# Shaping a nanobody against an allophanate hydrolase C-terminal domain

The target is a bacterial protein containing an allophanate hydrolase C-terminal domain. Its binding site is a mostly helical patch rich in alanine, with nearby loops.

Target sequence: MTYQEILLAVCGAHLSGMALNHQLTGLGAELRETTTTAADYQLYALNDLAPPRPGLQRVAEGTGHAIEVEIWALSPAAFGAFVAAIPVPMAIGMNRLIDGRWVKGFVAEPIALGQAEDISRSGGWRGYCAALTHSNGEMK

Starting nanobody: QVQLVESGGGLVQPRGSLRLSCAASGFTSEIYYMSWYRQAPGKEREMVSTIIISNGETNYSDSVKGRFTISRDNAKNTVYLHMNSLKPEDTAVYYCNAASRHSDPWGQGTQVTVSS

A model of the two together, with the target as the first chain:
């Protein structure tokens, strides 16, 4: 058995330590790298989804933010099974990394973003969620 | 609408063997992969094994590699977990999970207890 791996950039609930990471590791995916996108993205909180997750949108070059991503490697069959189970409003497109590479990665359908909170200044979902957890615990 | 029913759990001696079954019903053509998870008291649920429906590719957590085998019977829409060389730390409720087009259903769970 021999196959070429497919690289997938994730920026949200599938990051290491996040609620859906088990969907990657369960399919035998292996973490290759932690990096950021180019400064061409906006990140939104989709807090009405279960679990909550971000929506990533590419914007005009140089007008966005660099967003934390992890690059995971999957077999072709694992990639197919993973993508086939992705729910609306998420999709797989291409993410431009800060070093110029283009990799398959999550994007969100524009219809989901119109009322969503822009969280781009957090630099990524991991940082955003960590800030929420500390704030929520403090309020108790 | 996919329903999952686990069976085959029970009490077993260390180094013993057990076979769990997960029968899927409903819209089973929409299932892309199926997994076994387990949850011991006071611990988080953890992945045990996964099988991809399209080509039978399997994956195992490090704690069970070489001891457990996942397999499927396409004619019966059933996935099995063959557990060998069982240890007390394998004691847990075992859950079946399926990833499908519109849902990610879980079974009710089946208890496996490995006596010390």
């Amino acid at each position: 058995m021999t196959y070429q791996e497919i690289l997938l950039a994730v920026c949200g609930a599938h990051l290491s330590g996040m609620a859906l990471n088990h969907q990657l590791t369960g399919l035998g995916a292996e973490l290759r790298e932690t990096t950021t996108t180019a400064a061409d993205y906006q990140l939104y909180a989709l807090n009405d989804l279960a679990p909550p997750r971000p929506g990533l949108q590419r914007v005009a070059e140089g007008t966005g933010h660099a967003i934390e991503v992890e690059i995971w490697a999957l077999s072709p069959a694992a990639f197919g099974a993973f993508v086939a189970a992705i729910p609306v409003p998420m999709a797989i497109g291409m993410n431009r990394l800060i070093d110029g590479r283009w990799v398959k990665g999550f994007v969100a359908e524009p219809i989901a973003l119109g009322q969503a909170e822009d969280i781009s200044r957090s630099g990524g979902w991991r940082g955003y969620c960590a800030a929420l957890t500390h704030s929520n615990g403090e309020m108790k | 609408q996919v329903q999952l029913v686990e069976s085959g759990g029970g009490l077993v001696q260390p180094r013993g063997s057990l076979r769990l079954s997960c029968a899927a019903s409903g819209f089973t053509s929409e299932i892309y992969y199926m997994s076994w998870y387990r949850q011991a008291p006071g611990k988080e649920r953890e992945m045990v094994s996964t099988i991809i429906i399209s080509n039978g590719e399997t994956n195992y957590s490090d704690s069970v590699k070489g001891r457990f085998t996942i397999s499927r019977d396409n004619a019966k829409n059933t996935v099995y977990l063959h557990m060998n060389s069982l240890k007390p730390e394998d004691t847990a409720v075992y859950y079946c999970n399926a990833a499908s087009r519109h849902s990610d259903p879980w079974g009710q769970g089946t208890q496996v207890t490995v006596s010390s």

All structures and outcomes here are computed predictions, not laboratory measurements. Residues are numbered sequentially along each chain, not by an antibody scheme. Each round makes substitutions in the current lead, the best binder so far, and is compared with it.

## The CDR loops and the target's helices

What does Tyr33Lys/Asn59Thr/Asp104Leu do? Binder Tyr33 rests on target Leu27 and Ala81. Binder Asn59 meets target Leu27 and Gly28, hydrogen-bonding to the former's backbone, while Asp104 grazes target Gln23. The modelled interface deteriorates sharply, and no reliable pose emerges. With simultaneous changes, the blame cannot be assigned to any one.

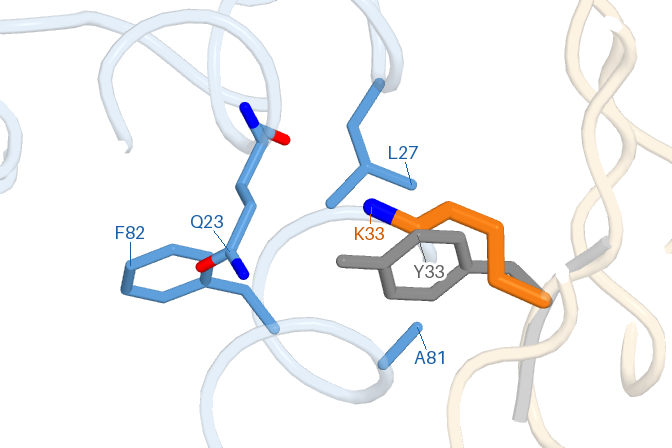
Tyr33Lys is overlaid on the earlier pose, with the old side chain gray, the new one orange, and target Gln23, Leu27, Ala81 and Phe82 blue. Only one of the repeated predictions is pictured each time, with dashes for its possible hydrogen bonds; the text follows the consensus of the predictions, so the two can differ.

How does Tyr33Arg fare alone? It replaces the same CDR1 ring over target Leu27 and Ala81. Predicted affinity is far lower, and the binder cannot be placed with confidence. A flexible, charged side chain is probably a poor substitute for an aromatic ring on this nonpolar patch.

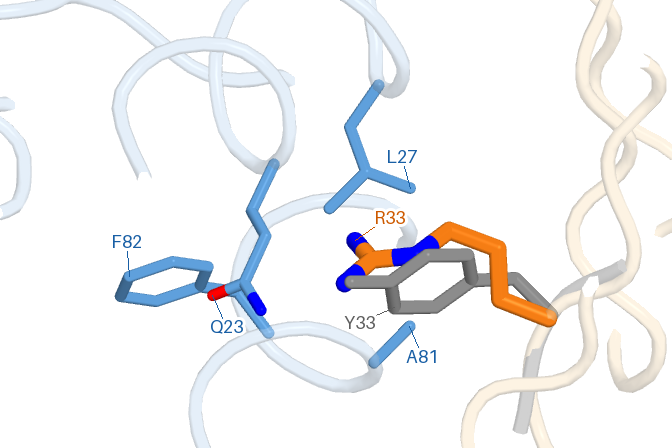
Tyr33Arg is overlaid on the earlier pose beside target Gln23, Leu27, Ala81 and Phe82.

What follows from Asn59Asp/Ala99Lys/Ser100Thr? Binder Asn59 bonds to the target's Leu27 backbone, and Ala99 and Ser100 in CDR3 brush target Ala85. The set is computed to be strongly unfavorable, leaving the pose uncertain. New charges near backbone and nonpolar groups may be responsible, though no substitution is isolated.

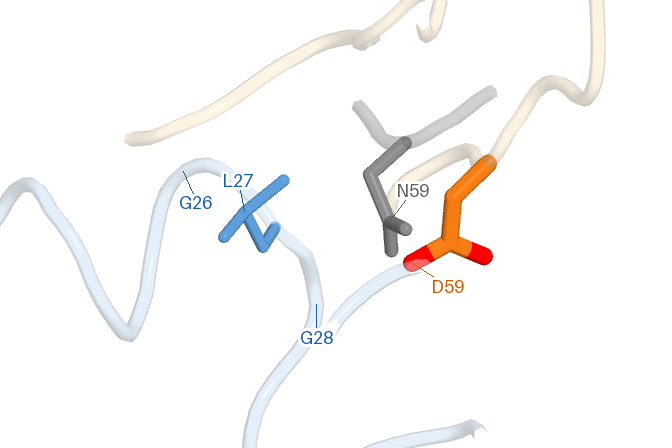
Asn59Asp is shown with target Gly26, Leu27 and Gly28.

What is the effect of Asn55Ser? This CDR2 asparagine only skims target Ala77. By the model, the variant is far less likely to bind. Serine skims the same residue, and binder Tyr37, Asp104 and Trp106 even gain contacts around target His22 and Gln23, so the contacts do not explain the result.

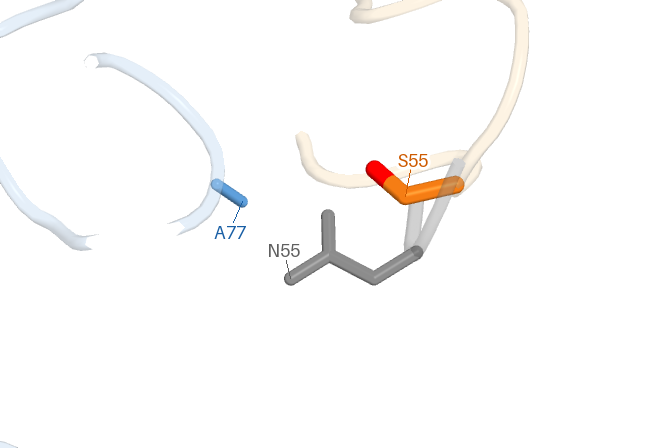
Asn55Ser is shown beside target Ala77.

How does the interface respond to Ala99Val? The binder's alanine makes marginal contact with target Ala85. Predicted affinity is about the same, so the starting design remains the current lead. Valine settles against target Gln23, and binder Tyr32 and Tyr33 gain hydrogen bonds to the target backbone. Losses elsewhere, including binder Glu57's bond to target Ser75, may cancel these gains.

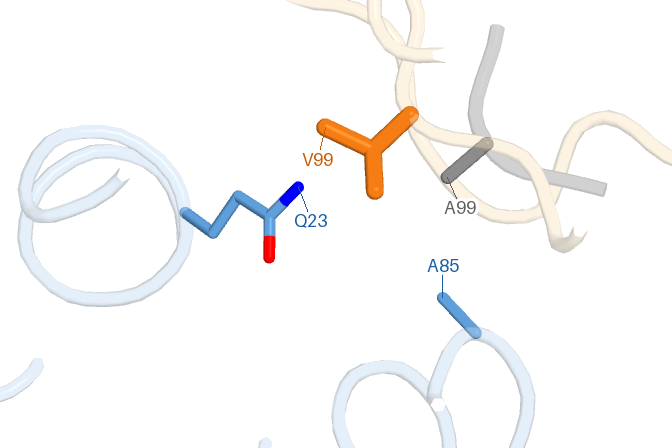
Ala99Val is shown with target Gln23 and Ala85.

What happens with Thr50Asp/Asn55Val/Glu57Trp? In CDR2, Thr50 hydrogen-bonds to the backbone of target Gly26, Asn55 skims target Ala77, and Glu57 bonds to target Ser75. The combination is predicted to impair binding severely, and yields no dependable pose. A charge pressed against the target backbone or a bulky ring replacing a polar contact could each contribute.

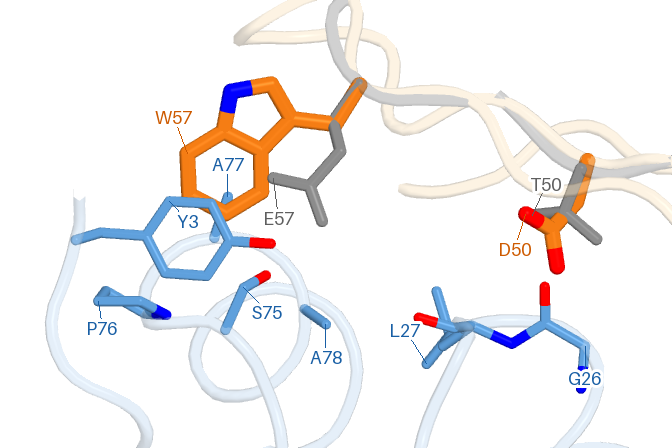
Glu57Trp and Thr50Asp are overlaid on the earlier pose near target residues including Gly26, Leu27, Ser75 and Ala77.

## CDR1 and CDR3 around target Gln23 and Ala85

What does Tyr32His/Asn55Ala/Asp104Glu change? Binder Tyr32 lies across target Ala81, Ala84 and Ala85, while binder Asn55 and Asp104 graze target Ala77 and Gln23, respectively. The modelled interface improves, and this becomes the current lead.

His32 keeps the alanine contacts and adds a hydrogen bond to the target's Ala84 backbone. Glu104 lies against target His22 and Gln23 and bonds to the histidine, while Ala55 stays peripheral. Elsewhere, binder Tyr37 gains a bond to the target's His22 backbone. Histidine's polar ring and glutamate's longer reach plausibly help, but their effects cannot be separated.

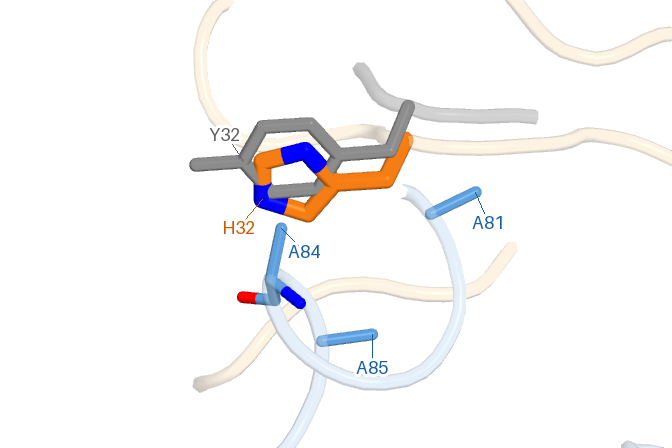
Tyr32His is shown against target Ala81, Ala84 and Ala85.

How does Ala99Val fare in this background? The binder's alanine still just reaches target Ala85. Predicted affinity is higher, and the substitution is carried forward. Valine only brushes target Gln23 and Ala85, but binder Tyr33 gains a hydrogen bond to the Gln23 backbone, suggesting an indirect effect. Since the same change was neutral earlier, its value appears to depend on the surrounding residues.

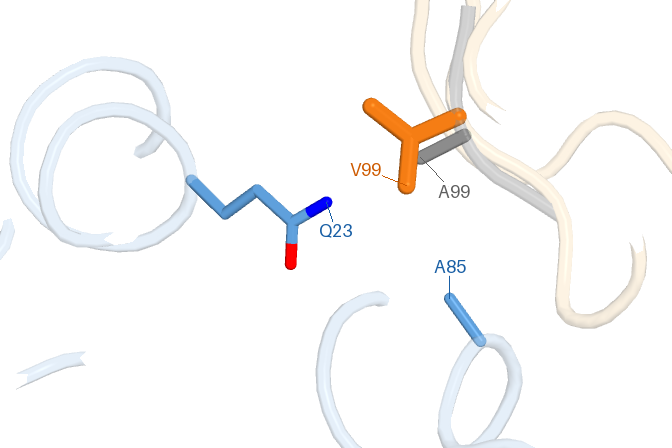
Ala99Val is shown near target Gln23 and Ala85.

What comes of Tyr33Trp? The binder's tyrosine now bonds to the target's Gln23 backbone as well as covering Leu27 and Ala81. The substitution is computed to be favorable and joins the current lead. Tryptophan gives up the hydrogen bond but spreads over target Gln23, Leu27, Ala81, Phe82 and Ala85. Together with the lysine and arginine variants, this suggests that the position rewards a broad aromatic surface.

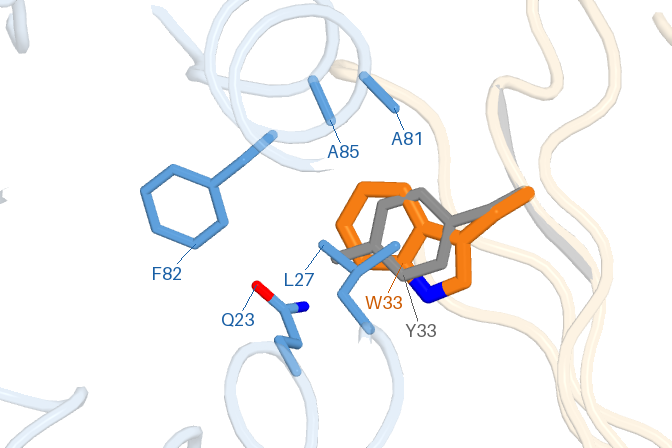
Tyr33Trp is shown with target Gln23, Leu27, Ala81, Phe82 and Ala85.

What does Ser100Pro do to CDR3? The serine lightly touches target Ala85. The change is predicted to impair binding and is set aside. Proline touches just as lightly, while binder His102 gains contact with target Pro87 and binder Glu104 loses a hydrogen bond to target Gln23. Proline's rigid backbone may reshape the loop at that bond's expense.

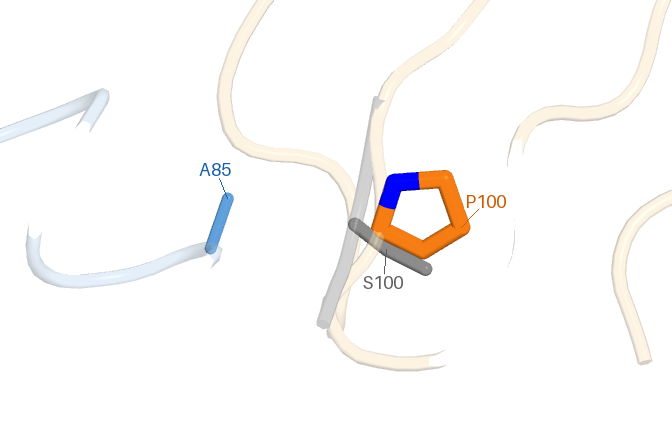
Ser100Pro is shown beside target Ala85.

And what of Ser100Thr? It replaces the same serine at the edge of target Ala85. The modelled interface is about as good as before, so serine stays. Threonine makes equally faint contact, and binder Arg101 picks up target Ile86 and Pro87, apparently without net benefit.

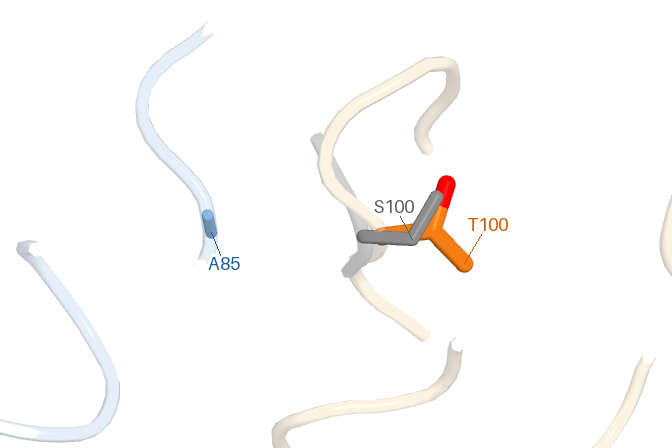
Ser100Thr is shown beside target Ala85.

## CDR2 and CDR3 along the alanine-rich helix

What is the effect of Ile52Gly? This CDR2 isoleucine nestles against target Leu27, Ala77 and Ala78. Predicted affinity falls steeply, with no trustworthy pose. Removing the side chain probably strips away nonpolar packing that holds the loop on the target.

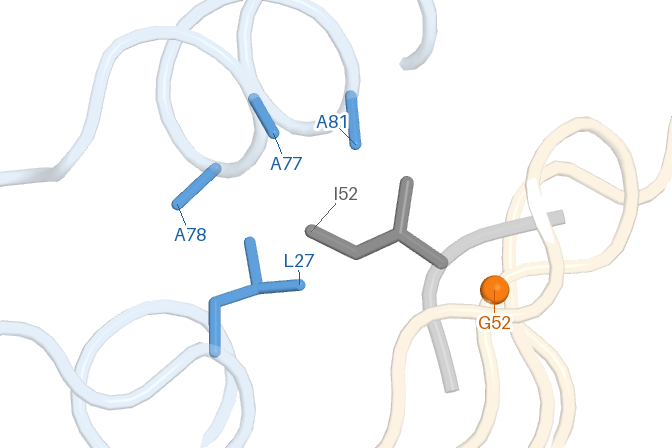
Ile52Gly is shown with target Leu27, Ala77, Ala78 and Ala81.

How does Ile52Tyr fare? It exchanges the same isoleucine, seated on target Leu27, Ala77 and Ala78, for an aromatic residue. The model finds this variant much less likely to bind and cannot place it reliably. The ring may be too large for a space that suits a compact, branched side chain.

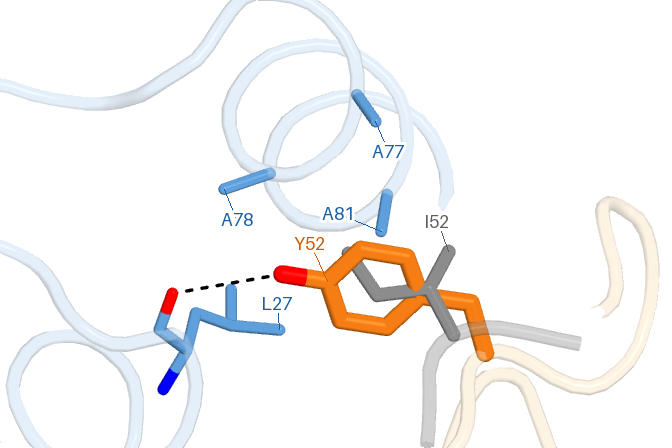
Ile52Tyr is shown with target Leu27, Ala77, Ala78 and Ala81.

What happens with Arg101Gln? In CDR3, the arginine leans on target Ala85. Predicted binding is essentially unchanged, and the current lead keeps arginine. Glutamine makes the same contact, which suggests that the positive charge contributes little here.

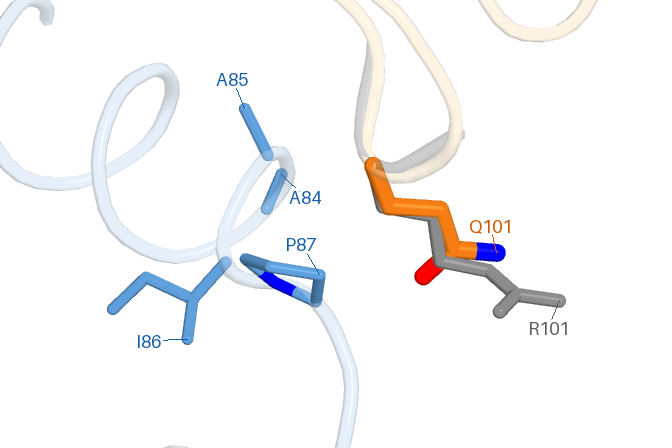
Arg101Gln is shown with target Ala84, Ala85, Ile86 and Pro87.

What does Ile52Lys do? Again the binder's isoleucine starts out against target Leu27, Ala77 and Ala78. The substitution is computed to be highly unfavorable, and no convincing pose is found. Lysine would bring a charge into a nonpolar contact, so with glycine and tyrosine it points to a need for both the size and the greasiness of isoleucine.

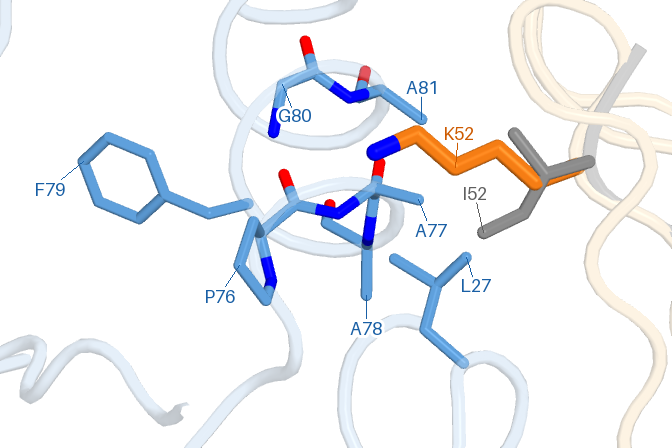
Ile52Lys is overlaid on the earlier pose near target Leu27 and the stretch from Pro76 to Ala81.

## The whole interface

The best design carries Tyr32His/Tyr33Trp/Asn55Ala/Ala99Val/Asp104Glu. Its interface is modelled with confidence, and its predicted affinity is far higher than that of the starting nanobody.

Final sequence: QVQLVESGGGLVQPRGSLRLSCAASGFTSEIHWMSWYRQAPGKEREMVSTIIISAGETNYSDSVKGRFTISRDNAKNTVYLHMNSLKPEDTAVYYCNAVSRHSEPWGQGTQVTVSS

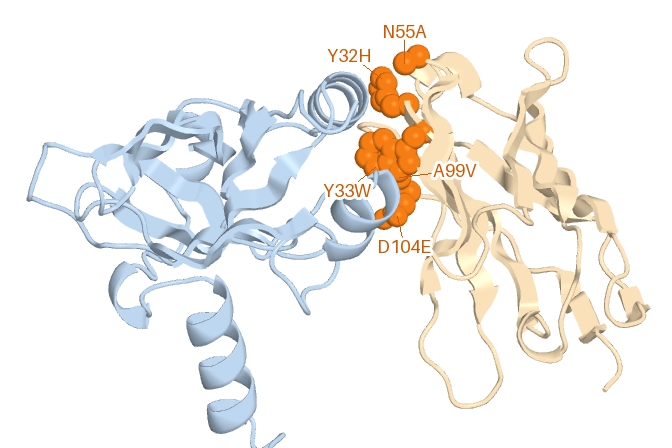
The final complex shows the target in pale blue and the binder in pale orange, with side chains that differ from the start as orange spheres.

What does this target want from a binder? The predictions favor nonpolar cover for target Leu27 and the alanine-rich helix: a broad aromatic ring at binder position 33 and a compact hydrophobic residue, isoleucine, at 52. Valine at 99 helps in a suitable background.

Around this core, the favored design places hydrogen-bonding side chains. Binder His32, Tyr37, Thr50 and Asn59 engage the target backbone, Glu57 reaches target Ser75, and Glu104 reaches target His22 and Gln23, although none of these positions was varied alone.

The predictions disfavor a positive charge at binder position 33, glycine, tyrosine or lysine at 52, and proline at 100. Threonine at 100 and glutamine at 101 are tolerated, but serine at 55 is not, so a faint contact is no guarantee that a position can change freely.